# Fitting a minibinder to a 4Fe-4S ferredoxin-type protein

The starting design is an 87-residue minibinder that rests its second and third helices against a 4Fe-4S ferredoxin-type domain-containing protein from a Dehalococcoidia bacterium. Nothing here was assayed: every structure and every effect on binding is a model's prediction.

Target: MSKDSVKSRHFQVNVIAERCKGCSFCIEFCPQHIIRESSEINSKGYHIVVVDDNDKCNGCDICSMICPDFAISVVSIEEKTKEGVEIGHV

Starting binder: PNFYEAADMLQEVADKLEGEELDDLKIVMKNIARLFKEKYYYEREKNLIMARTLKRVTSKILKEVGSDENLERAIEILDIIIDIIEN

Here is the predicted structure of the unmutated complex.
């Protein structure tokens, strides 16, 4: 509906820690360089990646497209202050 | 070769990568080759970033492995792809 790129320029980068094997490809491929290796270790013993400055994400989606483990995704955030259960824009 | 032919060549060399140390690179290279074939005209800057970064990563891994004909070939193909995008 009204959540096109004209209205919303905000994105959320999500890391599924238990899928991440710490290959660091997403770090290399992020044009905004907002992803880094962390000291956190998932239950499988891998050092995972984290997102430092999500507000700089431009929504290119490269990180999700290249991740060998499907551990990272990017979603569009229509509004910053969505209250309630659904965004749906109603 | 044109851009699509070069992307196919990249996919073919990625299919030849063997060994556990190359498994993640193989998957990434195949994903990028597919994206090149699907999105060339709408994604020029993004494709250039992907090609240059993949070349850098592949070169780093080649140095760690020492010698690998398929990684060397992949770097050659990526140079072709970068040249096509820039010209």
């Amino acid at each position: 509906m009204s959540k096109d790129s004209v209205k919303s320029r905000h994105f959320q980068v999500n890391v599924i820690a238990e899928r991440c094997k710490g290959c660091s490809f997403c770090i290399e491929f992020c044009p905004q360089h907002i992803i880094r290796e962390s000291s956190e270790i998932n239950s499988k013993g891998y050092h995972i990646v984290v997102v430092d400055d999500n507000d700089k994400c431009n929504g290119c989606d490269i990180c999700s497209m290249i991740c060998p483990d499907f551990a990272i995704s990017v979603v569009s955030i229509e509004e910053k202050t969505k209250e309630g259960v659904e965004i749906g824009h109603v | 070769p044109n851009f699509y032919e070069a992307a196919d060549m990249l996919q073919e060399v990625a299919d030849k990568l063997e060994g556990e140390e190359l498994d993640d690179l193989k998957i990434v290279m195949k994903n990028i080759a597919r994206l090149f074939k699907e999105k060339y005209y709408y994604e020029r800057e993004k494709n250039l970033i992907m090609a240059r970064t993949l070349k850098r990563v592949t070169s780093k891994i080649l140095k760690e492995v020492g010698s690998d004909e398929n990684l060397e070939r992949a770097i050659e193909i990526l140079d072709i792809i970068i040249d096509i995008i820039e010209n």

The site includes target F25, E28, F29, I62, M65 and I66 in helices, and P31, C60 and P68 in loops. Each design is compared with the current lead, initially this starting binder.

## Helix 2 and its neighbors

Binder D24 forms a salt bridge with target K21 and touches F25 and P68, while binder N31 hydrogen-bonds to the target's M65 backbone. Is the D24F, N31Y design predicted to be a poorer binder? Yes, with no reliable pose. Losing either polar interaction could be responsible.

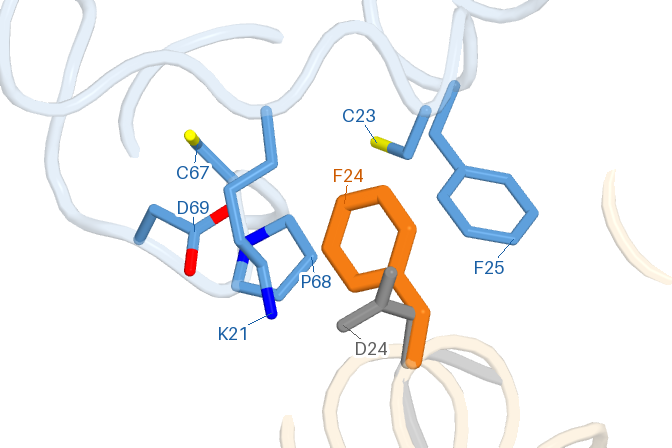
D24F overlaid on the earlier pose near target K21, F25 and P68, with the old side chain gray, the new orange and target residues blue. The close-ups each come from a single predicted structure, whose polar contacts are dashed; only those that persist from model to model count as bonds in the text.

Binder K39, in a loop, has no lasting target contact, while T53 on helix 3 lies against target E28 and F29. Does the K39E, T53Y design bind more tightly in the model? Yes, and it becomes the current lead. Y53 keeps the same partners and E39 has none. Binder N31 gains a hydrogen bond to the target's I66 backbone, and D24 loses its salt bridge. This comparison cannot separate the swaps.

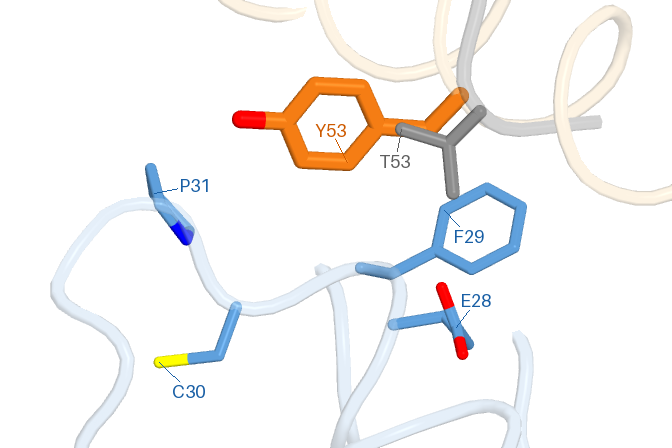
T53Y beside target E28, F29 and P31.

Binder D24 still touches target F25 and P68, near the like-charged D69, and binder L25 leans on F25. What is the predicted consequence of D24E with L25Q? Decline, and a steep one. No dependable pose emerges. Glutamate might reach closer to D69, or glutamine might suit the aromatic ring poorly.

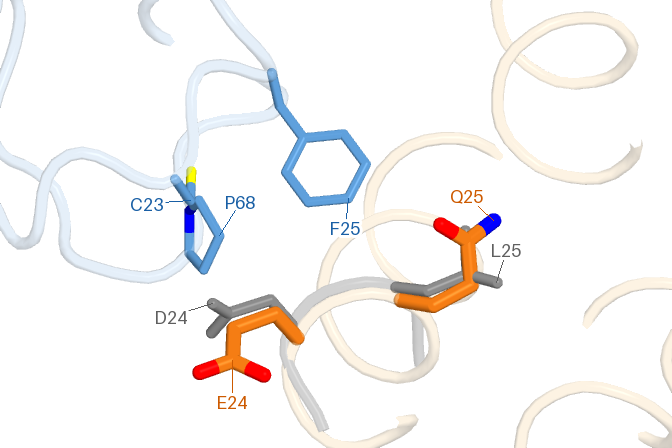
D24E and L25Q overlaid on the earlier pose, near target F25 and P68.

Binder L25 again offers its nonpolar side chain to target F25. Tighter or looser predicted binding after L25E alone? Much looser, without a convincing pose. The ring probably favors leucine's hydrocarbon over a carboxylate that needs water.

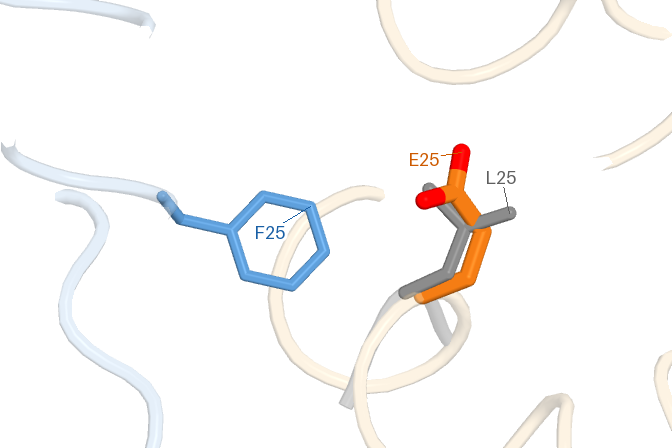
L25E overlaid on the earlier pose, beside target F25.

## Around target F29

Binder Y53 rests on target E28 and F29. Is the Y53H design expected to be a poorer binder? Yes, far poorer, and its placement is uncertain. Histidine's more polar ring may fit this spot less well than tyrosine's.

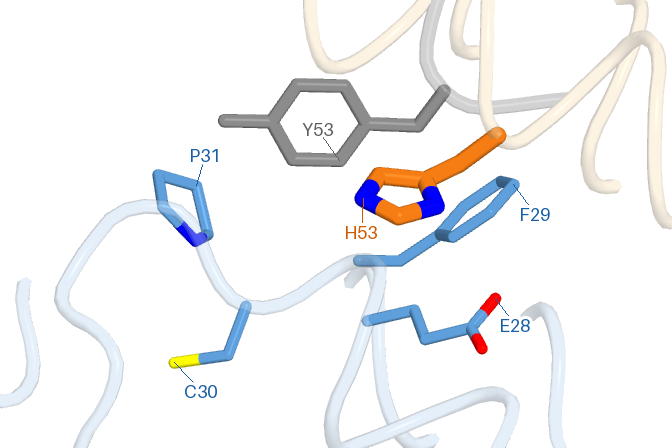
Y53H beside target E28 and F29.

Binder I32 meets target F29 and I66, and binder L35 covers target M65. Does the I32M, L35Q design bind more tightly in the model? No, far less tightly, with no settled pose. Flexible methionine or polar glutamine could each weaken this nonpolar packing.

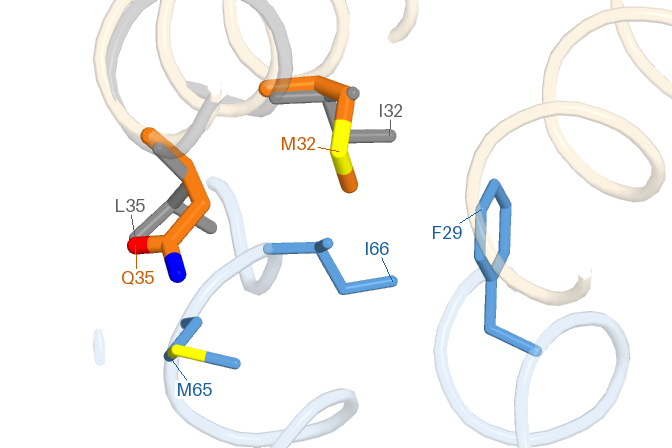
I32M and L35Q overlaid on the earlier pose, near target F29, M65 and I66.

Binder V57 sits against target F25 and E28. What verdict describes the predicted effect of V57L? Decline. The model cannot place this design reliably. Leucine is also nonpolar, so its extra length or different branching is the likely trouble.

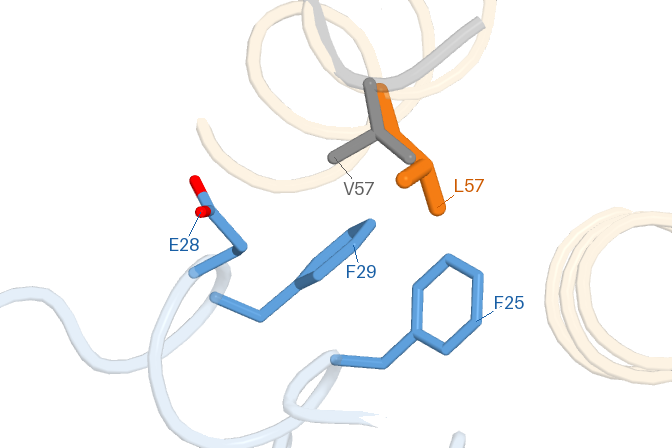
V57L overlaid on the earlier pose, near target F25, E28 and F29.

Binder L54 presses against target F29. Is predicted binding tighter or looser after L54Y? Much looser, and no trustworthy pose results. A bulky ring bearing a hydroxyl may not fit the space leucine fills.

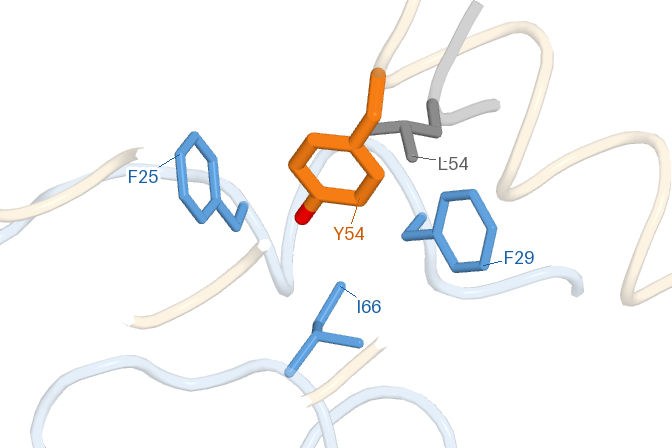
L54Y near target F25, F29 and I66.

## Along helix 3 and across to helix 2

Binder K46 hydrogen-bonds to the target's C60 backbone and lies along C60, I62 and M65. Is the K46D design a poorer binder in the model? Yes, by a wide margin, with its pose unresolved. Aspartate probably lacks both the reach for that packing and the donor for that bond.

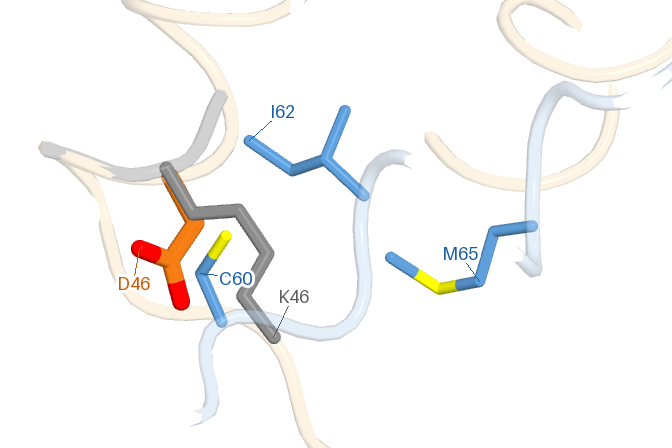
K46D overlaid on the earlier pose, near target C60, I62 and M65.

Binder Y53 contacts target E28 and F29. Is the Y53T design, which restores the original residue, predicted to bind more tightly? Yes, much more tightly, and it becomes the current lead. Threonine keeps both partners, perhaps fitting more neatly, and binder N31 regains its hydrogen bond to the target's M65 backbone. Only K39E now differs from the start, so that swap accounts for the net gain, though no direct contact explains it.

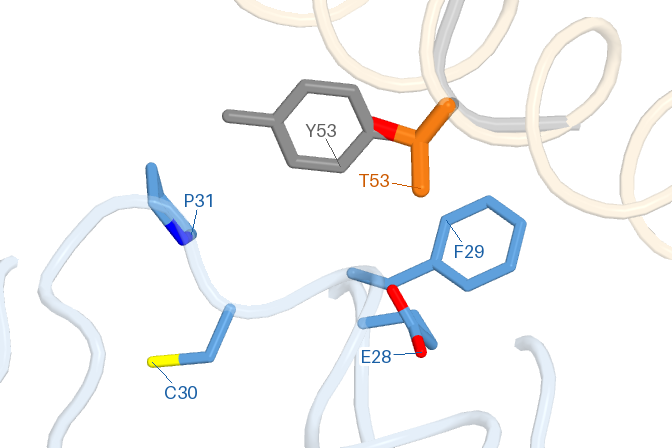
Y53T beside target E28, F29 and P31.

Binder T53 now lies against target E28 and F29. What does the model predict for T53L? Decline, a large one. The binder adopts a different pose, with L53 on target F25, F29 and I66. Leucine may favor that oilier patch over E28. Size alone cannot explain this position, since tyrosine was tolerated better than histidine.

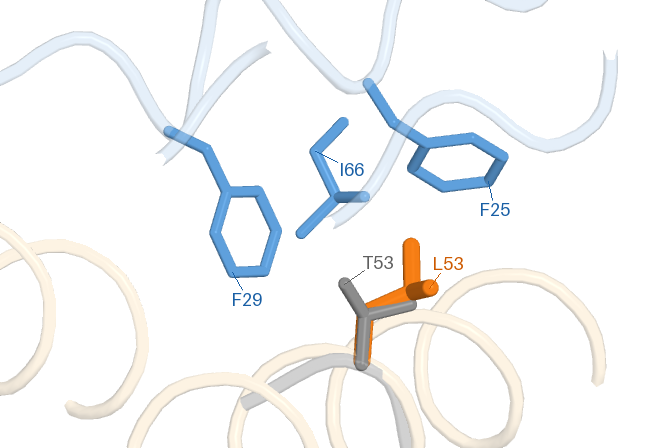
T53L near target F25, F29 and I66, with the old binder overlaid on the new pose.

Binder V28 nestles among target F25, F29, I66 and P68, while binder R34 has no persistent partner. Tighter or looser predicted binding after V28I with R34H? Looser. I28 keeps the same neighbors and H34 finds none. Crowding at position 28 is plausible, but the histidine could also matter.

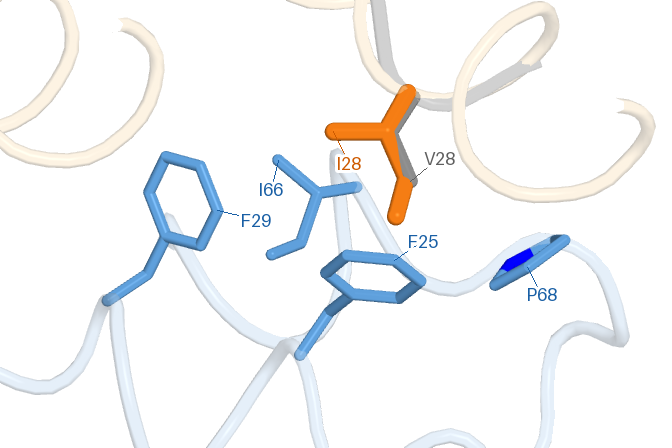
V28I among target F25, F29, I66 and P68.

Binder M50 touches target I62. Is the M50F design expected to be a poorer binder? Yes, much poorer. F50 reaches target M65 as well as I62, but binder N31 loses its hydrogen bond to the M65 backbone. The rigid ring may nudge the surfaces out of alignment.

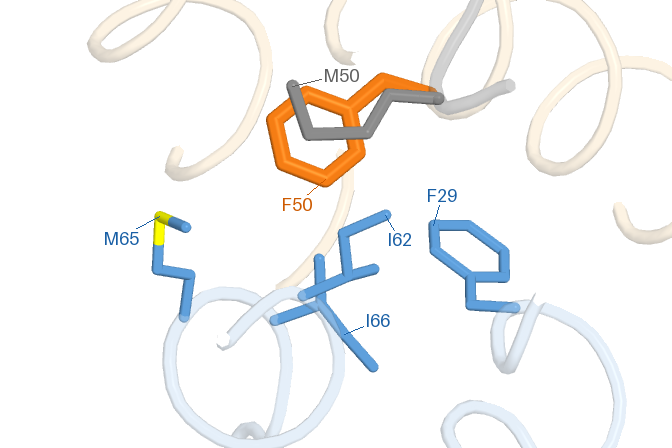
M50F near target I62, M65 and I66.

## Helix 4 and the flank at target F25

Binder I75, on helix 4, makes no regular contact with the target. Does the I75K design bind more tightly in the model? Yes, and it becomes the current lead. K75 has no target partner either, and binder N31 loses its bond to the target's M65 backbone, so the contacts do not explain the gain. Lysine may simply suit the binder's own surface.

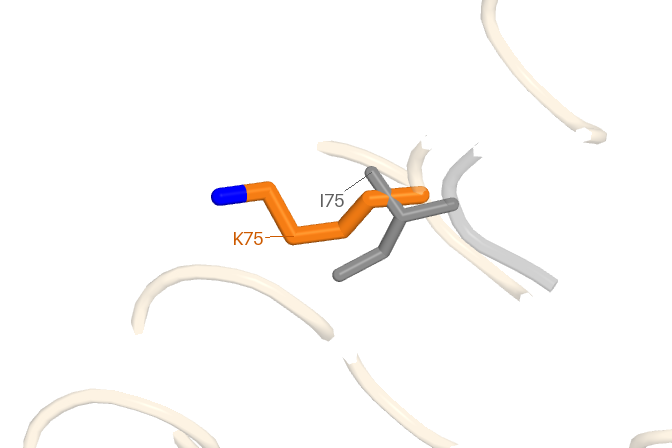
I75K, with no target residue near enough to draw.

Binder L25 continues to lean on target F25. What verdict sums up the predicted effect of L25T? Decline, and a severe one. T25 still touches the ring, but binder I61 no longer does. Together with the glutamate result, this suggests that F25 needs a full-sized nonpolar partner here.

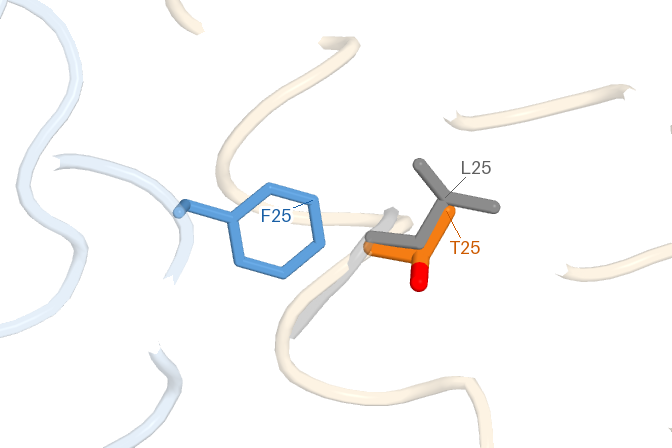
L25T beside target F25.

Binder V28 sits among target F25, F29, I66 and P68, and binder I61 touches F25. Is modelled binding tighter or looser after V28I with I61T? Much looser. I28 retains its neighbors, but T61 makes no stable contact. Binder L25 also leaves F25, D24 leaves target C23, and N31 loses its bond to the target's I66 backbone. Uncovering F25 is a likely cost, although neither swap was tried alone.

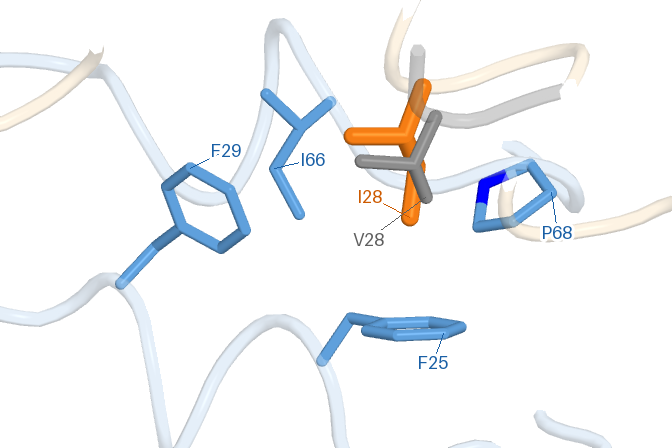
V28I with target F25, F29, I66 and P68.

Binder D24 now touches target C23 and F25. Is the D24Y design predicted to be a poorer binder? Yes. Y24 keeps those partners and adds target P68, but binder I61 comes away from F25. A larger side chain may disturb the packing around that ring.

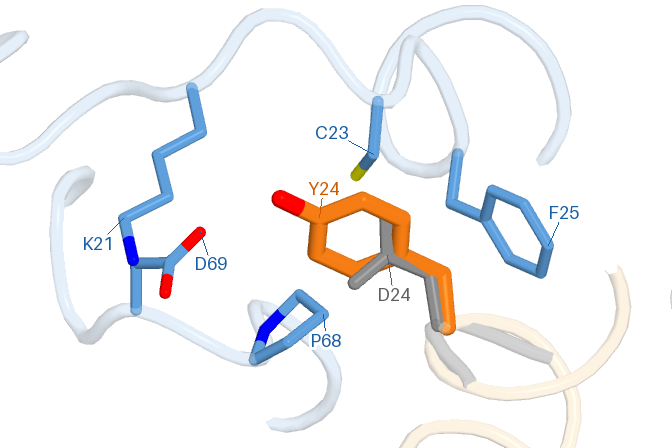
D24Y near target C23, F25 and P68.

## What the target wants

The best design carries K39E and I75K. It has a confidently modelled interface and is predicted to bind far better than the start, although neither swap makes steady target contact.

Final binder: PNFYEAADMLQEVADKLEGEELDDLKIVMKNIARLFKEEYYYEREKNLIMARTLKRVTSKILKEVGSDENLERAKEILDIIIDIIEN

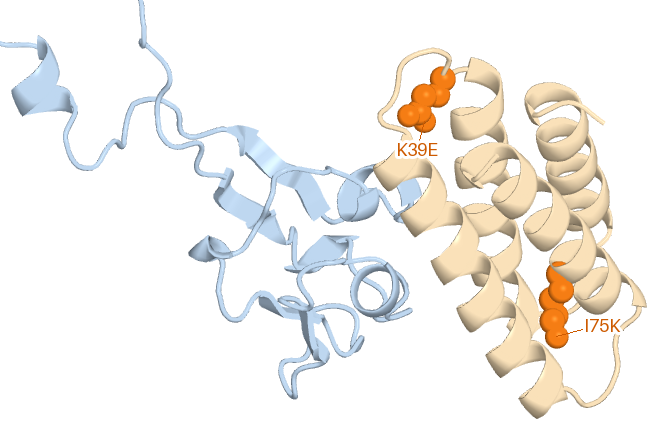
The final complex, with the target pale blue, the binder pale orange and the changed side chains as orange spheres.

The predictions favor closely fitted aliphatic side chains over the target's nonpolar patch: binder L25, V57 and I61 on target F25, binder I32 and L54 on F29, and binder V28 between both rings, I66 and P68. Binder I27 covers target P68, L35 covers M65, and I49 and flexible M50 meet I62.

Around that core, they favor small D24 and T53, and a long hydrogen-bond donor, K46, reaching the target's C60 backbone. The final model also has binder N31 bonded to the target's I66 backbone and binder K60 in a salt bridge with target E28.

The predictions argue against polar replacements for binder L25, an acid at 46, and bulkier side chains at 24, 50, 53, 54 and 57, even when these add contacts. They favor keeping this interface's residues and looking for gains outside it.